# Substitutions in a nanobody against a Pseudomonas DUF3592 domain-containing protein

The site on the Pseudomonas DUF3592 domain-containing protein posed a problem of mixed chemistry. Its strands exposed a few aliphatic side chains among many serines and threonines, with both acidic and basic residues around them. A binder on such a surface has to cover the nonpolar groups while compensating the polar ones for the water they lose.

Target sequence: MSDAWKIIGFLLVAAASIYYARVHTEIEQDWPRTQAVVTGMKVTSSKDRRDRREYTATLLYSYEANGTHHSAVNLSTPFSRESSAEDAARRYPVGTKLEIAYDPERPDRSHVVQPGFSSAIQL

Starting nanobody (VHH) sequence: QLQLVESGGGLVQAGGSLRLSCTASGSTNAMGWFRQGPGKEREFVAVIITGNGNTYYVDSVKGRFTISRDNAKNTLYLQMNSLKSEDTAVYYCAAGPRGLNSMNYWGKGTRVTVSS

Co-folded model of the target and the binder:
Amino acid sequence: MSDAWKIIGFLLVAAASIYYARVHTEIEQDWPRTQAVVTGMKVTSSKDRRDRREYTATLLYSYEANGTHHSAVNLSTPFSRESSAEDAARRYPVGTKLEIAYDPERPDRSHVVQPGFSSAIQL
Amino acid sequence: QLQLVESGGGLVQAGGSLRLSCTASGSTNAMGWFRQGPGKEREFVAVIITGNGNTYYVDSVKGRFTISRDNAKNTLYLQMNSLKSEDTAVYYCAAGPRGLNSMNYWGKGTRVTVSS
Repeated sequence: MSDAWKIIGFLLVAAASIYYARVHTEIEQDWPRTQAVVTGMKVTSSKDRRDRREYTATLLYSYEANGTHHSAVNLSTPFSRESSAEDAARRYPVGTKLEIAYDPERPDRSHVVQPGFSSAIQL
Repeated sequence: QLQLVESGGGLVQAGGSLRLSCTASGSTNAMGWFRQGPGKEREFVAVIITGNGNTYYVDSVKGRFTISRDNAKNTLYLQMNSLKSEDTAVYYCAAGPRGLNSMNYWGKGTRVTVSS
């Protein structure tokens, strides 16, 4: 009895987690798309937990959705080499147009869907 | 769902200081601040990367505002010094959960009023 209810409880939590993930993935796949404009791009450096230099490209962009203006931030994964971060940044200078998808119920939620958007700028 | 709760807003005279706080209910990839002034659009203020502490500020606040994070408390701070009337806004905490590059989760905001 006690082991059975622990197993049942675990399975219910796991099922809810899987269901939640599936619902959110499908909703994001159906998100309307619009054109955004890059409003900022900067490479910064810091040392990681192992005292190694790493570089992050921070991309700012803006778009209009449902008649309102939005601004957003996209962060690269850390680069180990400055040249790699600078190369990624050079692909998206201020003024560059990007395809983004936004949540129609919360239009300030968005992500970049631009074809060819490198993993160096996205997760 | 990631939950963000801001605090620390209030009324302050120009030249004064305030410290905003935002507590996240879960792990984040990055946290930041946006603000929306009266009759204006929400604009970016600052961001900090959770893992390495890299920061980026909008030019209008450089040298006056400092973003920081306490990892043990999962809490984001914005120290605002030398406040100006144009800093009057609702300040929103934003965060991206671990695994996402986009900062898509928002708090309800905390109001800052800078009087002259």

Nothing was measured in the laboratory: the structures were predicted by a model, and each effect was judged from its score for the interface. Residues were numbered sequentially along each chain, without an antibody numbering scheme, and they belong to the binder unless marked as the target's. In each round, a script made one or more substitutions in the working design, meaning the best design up to that point, and the variant was compared with it.

Round 1. M103G removed a methionine side chain that had rested against target V73. The variant scored below the starting design and was dropped. The model could not place it on the target with confidence. Glycine probably left the valine less well covered, and it may also have made the binder's loop more flexible.

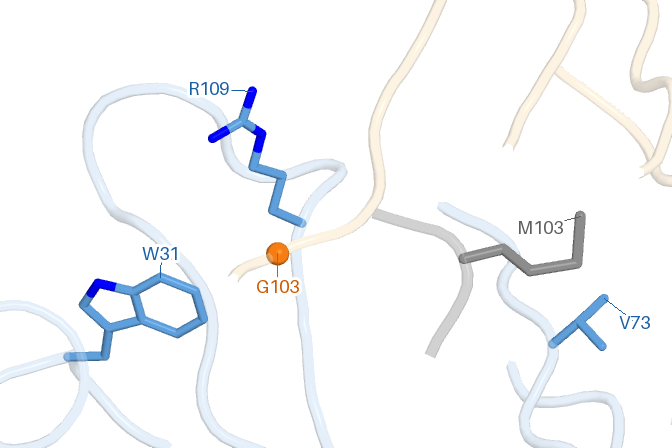
M103G near target W31, V73 and R109, with the old side chain in gray, the new residue in orange and target residues in blue. Only one of the repeated predictions is pictured each time, with dashes for its possible hydrogen bonds; the description keeps to bonds found in a majority of the models.

Round 2. N54T/G99K altered two loops. N54 had lain along target T44, S45 and S46, hydrogen bonding to the backbone there and to target T56, whereas G99 had no stable contact. The predicted effect was strongly negative, and no reliable binding geometry emerged. The branched threonine may have fitted poorly against the strand, or the other loop may have needed glycine's flexibility; the pair did not separate these possibilities.

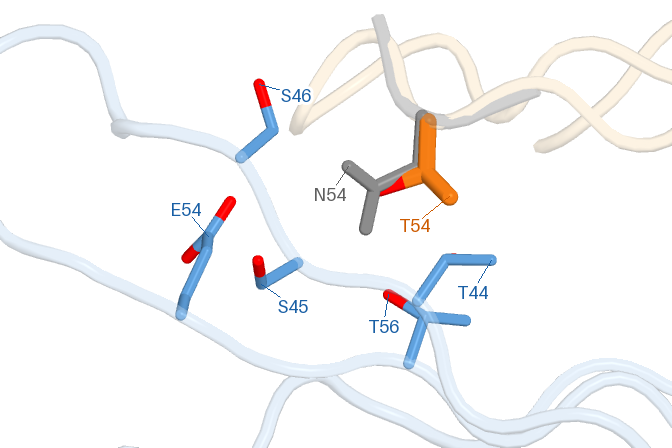
N54T beside target T44, S45, S46 and T56.

Round 3. L100W/N101F introduced adjacent aromatic residues. L100 had no consistent partner, but N101 had leaned on target L75 and L123 and formed hydrogen bonds with the backbone of that L75. The pair was predicted to be highly damaging and left the pose uncertain. Two large rings may have crowded a segment where the two main chains met closely.

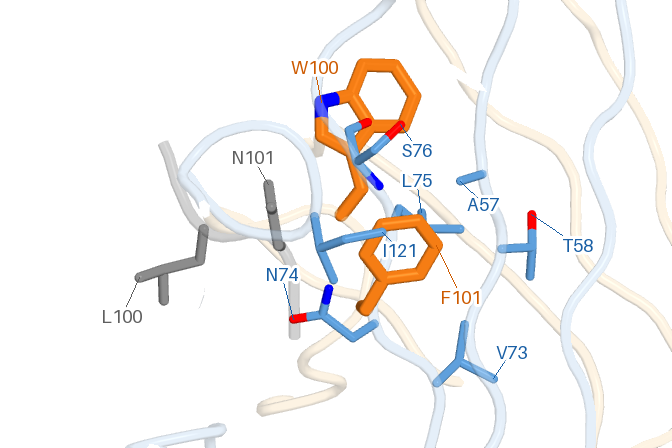
L100W/N101F with target V73, N74, L75, S76 and I121.

Round 4. N52Q lengthened an asparagine that had hydrogen bonded to target E54 and T56 and, through its backbone, to target S46. This variant was far inferior by the score, and its contacts could not be assigned with confidence. Because glutamine kept the amide and added only a methylene, the result suggested that this polar network depended on side-chain length.

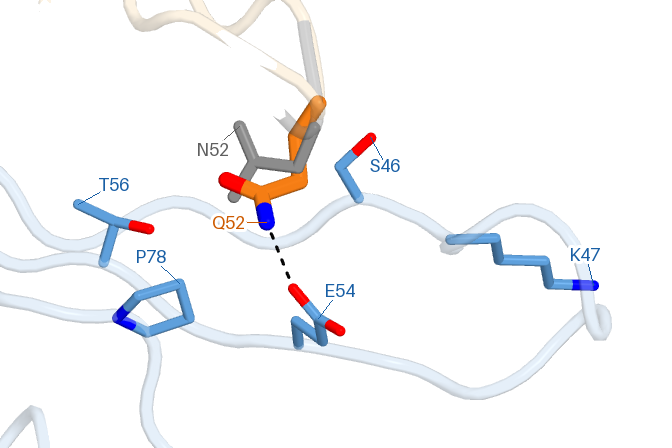
N52Q among target S46, E54 and T56.

Round 5. N101E placed an acid where asparagine had bonded to the backbone of target L75 and touched target L123. It was predicted to be strongly deleterious, and the model found no dependable pose. An amide can donate a hydrogen bond to a backbone carbonyl, which a carboxylate cannot. That loss, together with the cost of burying a charge beside leucines, was a plausible cause.

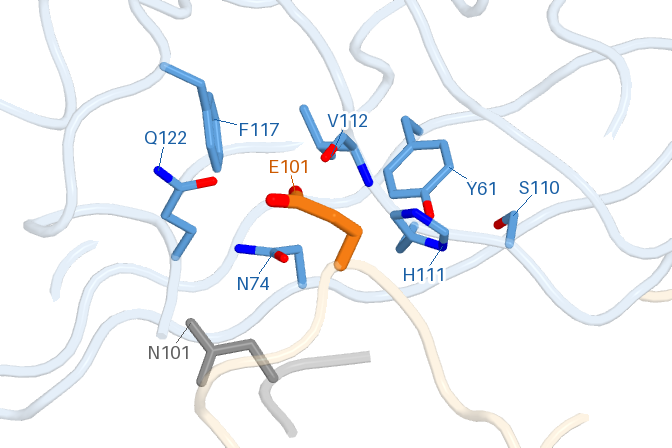
N101E with target N74, S110, H111 and Q122.

Round 6. N104D exchanged an amide for an acid of nearly the same shape. N104 had contacted target R109, bonding to it through its own backbone, and had hydrogen bonded to the backbone of target S110. The variant scored far below the starting design, which remained the working design. No trustworthy complex was obtained. Despite the neighboring arginine, aspartate may have suffered from lacking a donor and from lying near target D108.

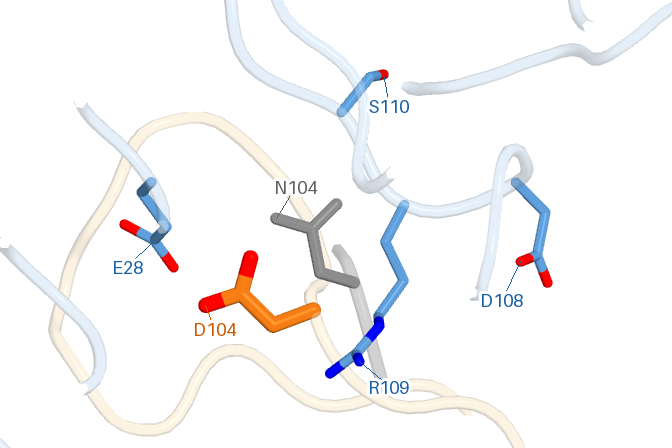
N104D near target E28, D108, R109 and S110.

Round 7. G51R/N54A added a long basic side chain at a glycine with no stable contact, and shortened the asparagine that had bonded to target T44, S46 and T56. The predicted effect was strongly positive, and the variant became the working design. R51 formed a salt bridge with target E54 and lay against target P78. A54 only grazed the strand, while N52 gained contact with target S46. The new charge pair was a likely contributor, though the smaller residue at 54 may also have let the loop settle, and neither substitution was tested alone.

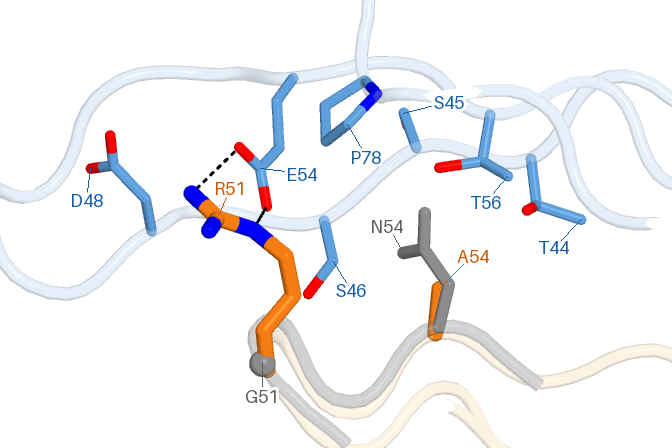
G51R/N54A with target T44, S46, D48, E54 and P78.

Round 8. N101L/Y105W replaced the asparagine that had bonded to the backbone of target L75 and touched target Q122, along with a tyrosine resting on target R109. By the score, the variant was far inferior to the working design. W105 still met target R109, and L101 touched target L75, S76 and L123, but the hydrogen bonds at 101 were gone. Nonpolar contact apparently did not replace them, although a cost from the tryptophan could not be excluded.

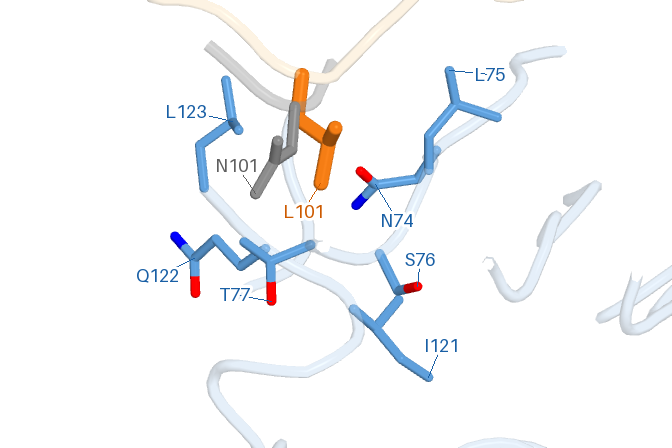
N101L beside target L75, S76, Q122 and L123.

Round 9. R51I/Y105Q changed the arginine paired with target E54 and the tyrosine beside target R109. Together they were predicted to be severely damaging, and the variant could not be positioned reliably. Isoleucine could not form the salt bridge, which offered one explanation, but the simultaneous loss of the aromatic ring at 105 offered another.

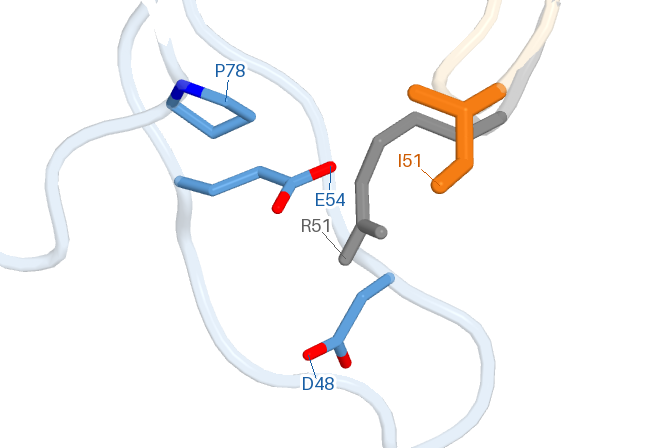
R51I near target D48, E54 and P78.

Round 10. R51N/Y105V put a short amide and a small aliphatic residue at the same positions, previously in contact with target E54 and P78 and with target R109, respectively. The variant scored below the working design. N51 scarcely reached target E54, V105 had no lasting contact, and N104 lost its backbone hydrogen bond to target R109. Both replacements seemed too short to do the work of the originals, so the decline could not be assigned to either alone.

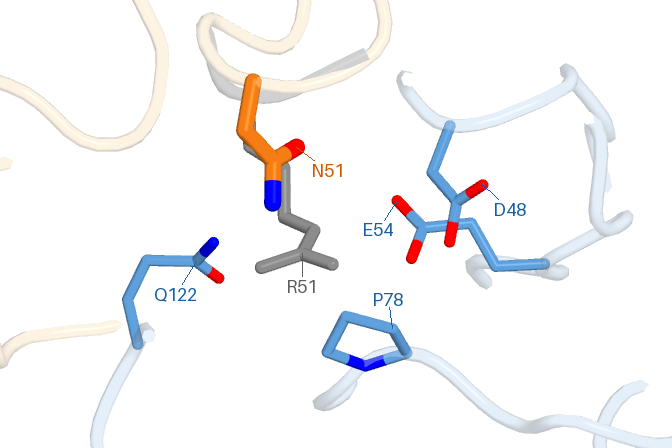
R51N with target D48, E54, P78 and Q122.

Round 11. Y56K replaced a tyrosine that had spread across target K42, T58 and L60. The predicted effect was large and negative, with no well-defined complex. Lysine lacked the broad, flat face with which to cover these side chains, and its charge was probably unwelcome next to target K42.

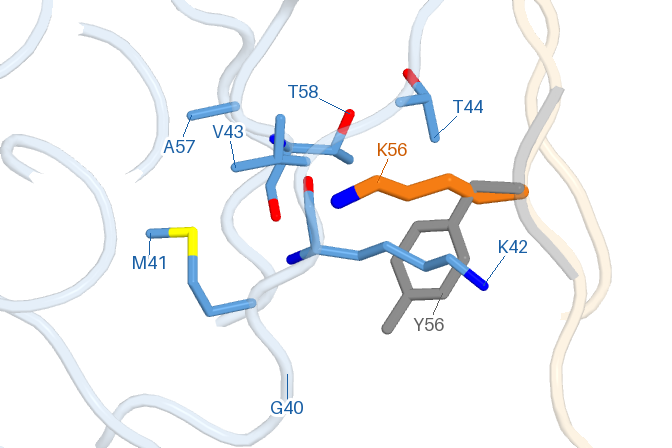
Y56K beside target G40, M41, K42 and T58.

Round 12. A54D placed a short acid where alanine had only brushed target T44, S45 and S46. It was predicted to be neutral and was not carried forward. D54 made contact with target T44, and F34, S102 and N104 gained contacts elsewhere. Meanwhile A30 and R51 lost some packing, and N52 lost its backbone hydrogen bond to target S46. These gains and losses may have roughly cancelled.

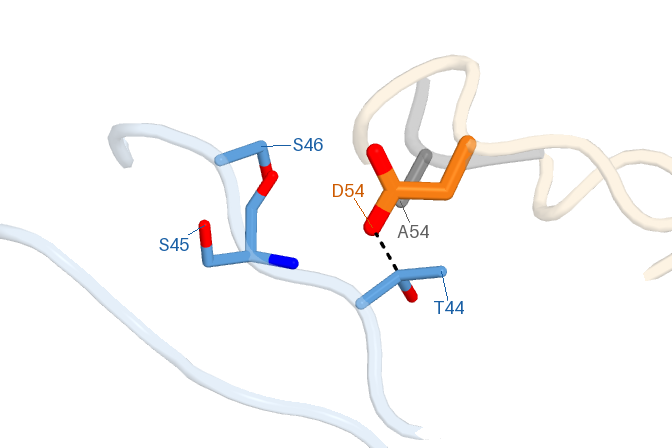
A54D against target T44, S45 and S46.

Round 13. M103Y introduced a ring at the methionine that had covered target V73 and shared a main-chain hydrogen bond with it. The substitution was predicted to be deleterious. The binder shifted on the target, leaving Y103 in only marginal contact with target H111. F34 lost target S71 and V73, and A30 lost target L75, although F44 and V47 found new contacts. Taken with the glycine result, this suggested that the position suited a flexible nonpolar chain able to cover the valine without displacing its neighbors.

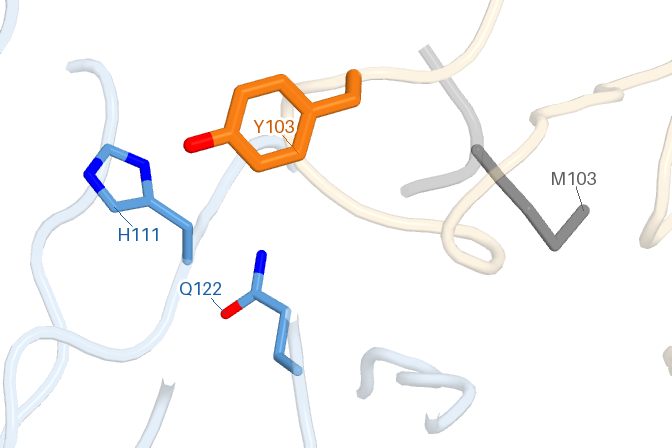
M103Y with target H111 and Q122.

Round 14. I49T/N101L changed an isoleucine lying on target T56 and L75, and the asparagine bonded to the backbone of that same leucine. The variant was inferior by the score. T49 hardly reached either partner. L101 kept the main-chain hydrogen bond and touched target L123, but had no amide to bond with target L75. Thinner packing at 49 and the missing side-chain bond at 101 could each have contributed.

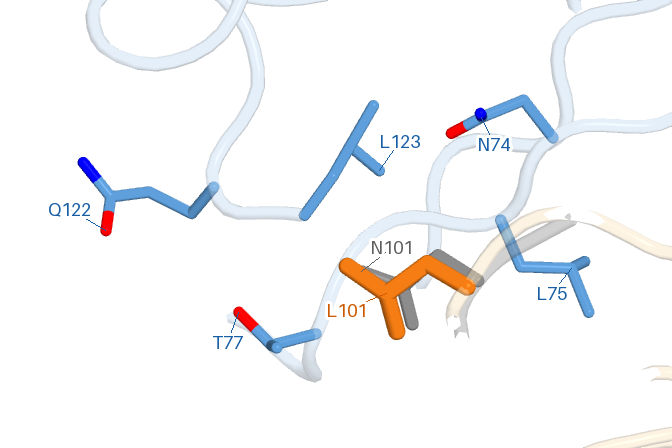
N101L near target N74, L75, Q122 and L123.

Round 15. A54L enlarged the alanine that had sat at the edge of contact with target T44, S45 and S46. It scored far below the working design. Leucine did pack against that stretch, but N52 lost its backbone hydrogen bond to target S46 and its contact with target E54, and I49 parted from target L75. The bulky side chain probably propped the loop away from more useful interactions. Since aspartate had been tolerated despite losing the same hydrogen bond, that loss alone did not explain the result.

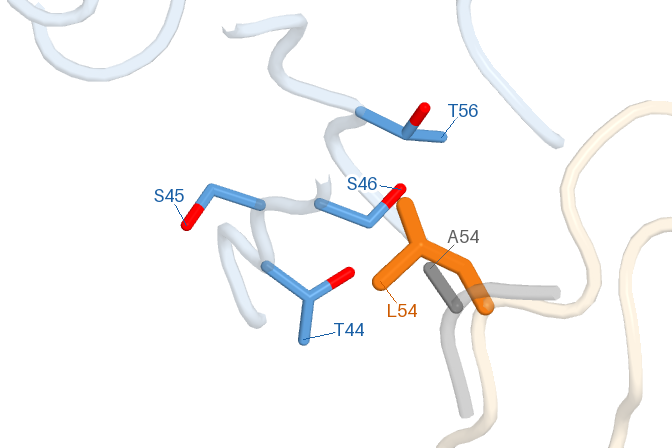
A54L against target T44, S45, S46 and T56.

Round 16. N29R lengthened a residue that had made only slight contact with target L75. The substitution was predicted to be beneficial and joined G51R/N54A in the working design. R29 lay against target L75 and hydrogen bonded to the backbone of target S76. Elsewhere F34, A54 and Y56 gained packing, R51 and N52 lost some, and K62 was no longer close to the like charge of target K42. Arginine plausibly suited this spot because its aliphatic stem could cover the leucine while its tip reached a backbone carbonyl.

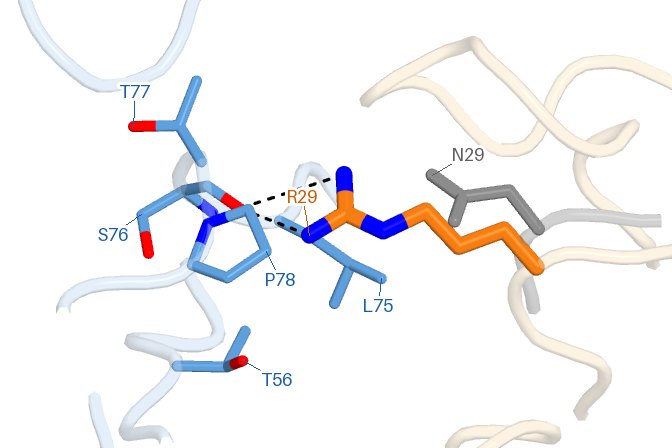
N29R beside target L75, S76, T77 and P78.

Round 17. G96A/L100R altered two loop residues, neither of which had consistently touched the target. The pair was predicted to be tolerated, scoring about level with the working design, and was not retained. A96 still had no stable contact, R100 formed a salt bridge with target E28, and S102 gained hydrogen bonds to target N74 and S110. The added contacts did not account for the unchanged score, though exposed polar interactions often repay little more than the cost of shedding water.

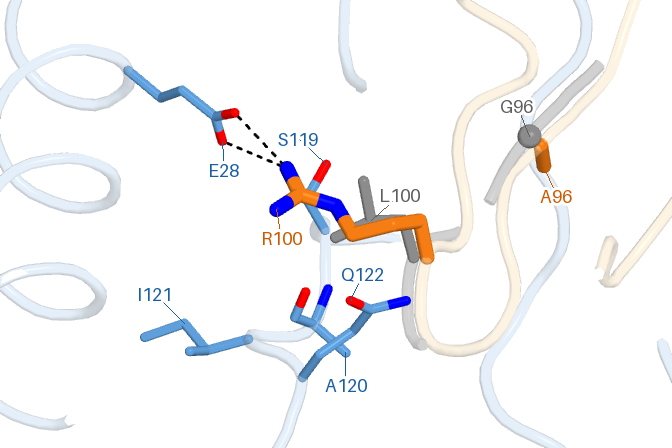
G96A/L100R with target E28, S119, A120, I121 and Q122.

Round 18. Y56E/N101M replaced the tyrosine that had covered target G40, M41, K42, T58 and L60 and bonded to the backbone of that M41, together with the asparagine paired with target L75. The predicted effect was strongly negative, and the model settled on no convincing pose. Glutamate could in principle have paired with target K42, but it gave up the ring's broad coverage. Methionine also removed the amide at 101, so either substitution could have been responsible.

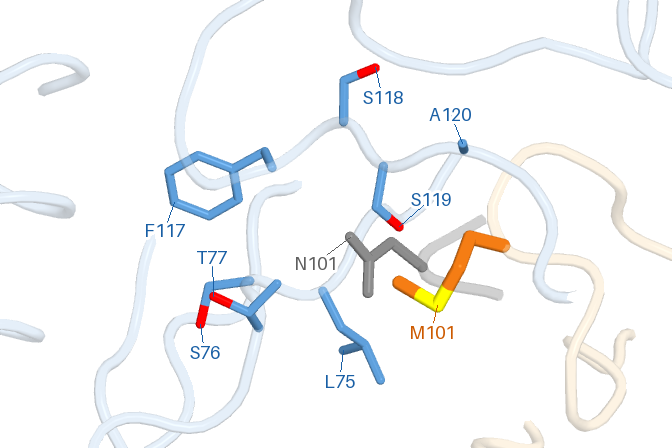
N101M near target L75, S76, T77 and F117.

The best design overall was the working design from round 16, which carried N29R/G51R/N54A. It scored far above the starting design, and its interface was predicted with confidence.

Final sequence: QLQLVESGGGLVQAGGSLRLSCTASGSTRAMGWFRQGPGKEREFVAVIITRNGATYYVDSVKGRFTISRDNAKNTLYLQMNSLKSEDTAVYYCAAGPRGLNSMNYWGKGTRVTVSS

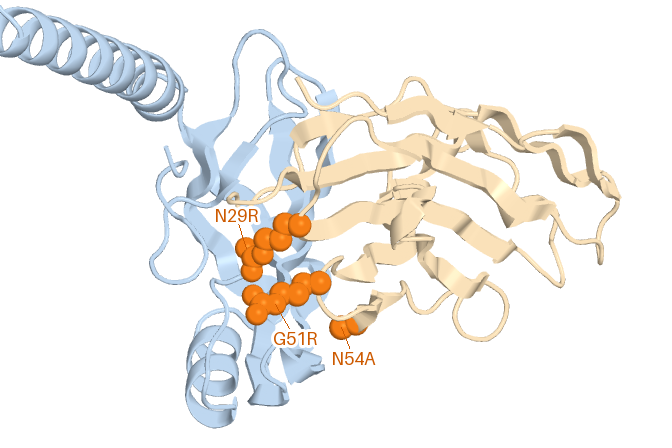
The whole final complex, with the target in pale blue, the binder in pale orange and the side chains of N29R/G51R/N54A as orange spheres.

The predictions favored a binder that covered the target's aliphatic patch and bonded to the backbone around it. In the final model, F34, F44 and M103 surrounded target V73, while M103 and N101 made main-chain hydrogen bonds with target V73 and L75. The preferred side chains were a flexible nonpolar one at 103, an aromatic ring at 56 over target K42, T58 and L60, and short neutral amides at 52, 101 and 104. Arginine was favored at 29, where it reached target L75 and S76, and probably at 51, where it ended up paired with target D48 and E54, although position 51 was never changed alone. Position 54 accommodated alanine or aspartate. F34 and F44 went untested, as did R42 and W106 beside target D108, and I49 and Y105 were changed only in pairs.

The predictions disfavored acids at 101 and 104, a longer amide at 52, leucine at 54, lysine at 56, and glycine or tyrosine at 103. Every variant with a nonpolar residue at 101 also scored lower, always in company with another substitution. Additional contact was no guarantee of a higher score, and the favored designs reached new partners at the rim while keeping the central packing and main-chain pairing in place.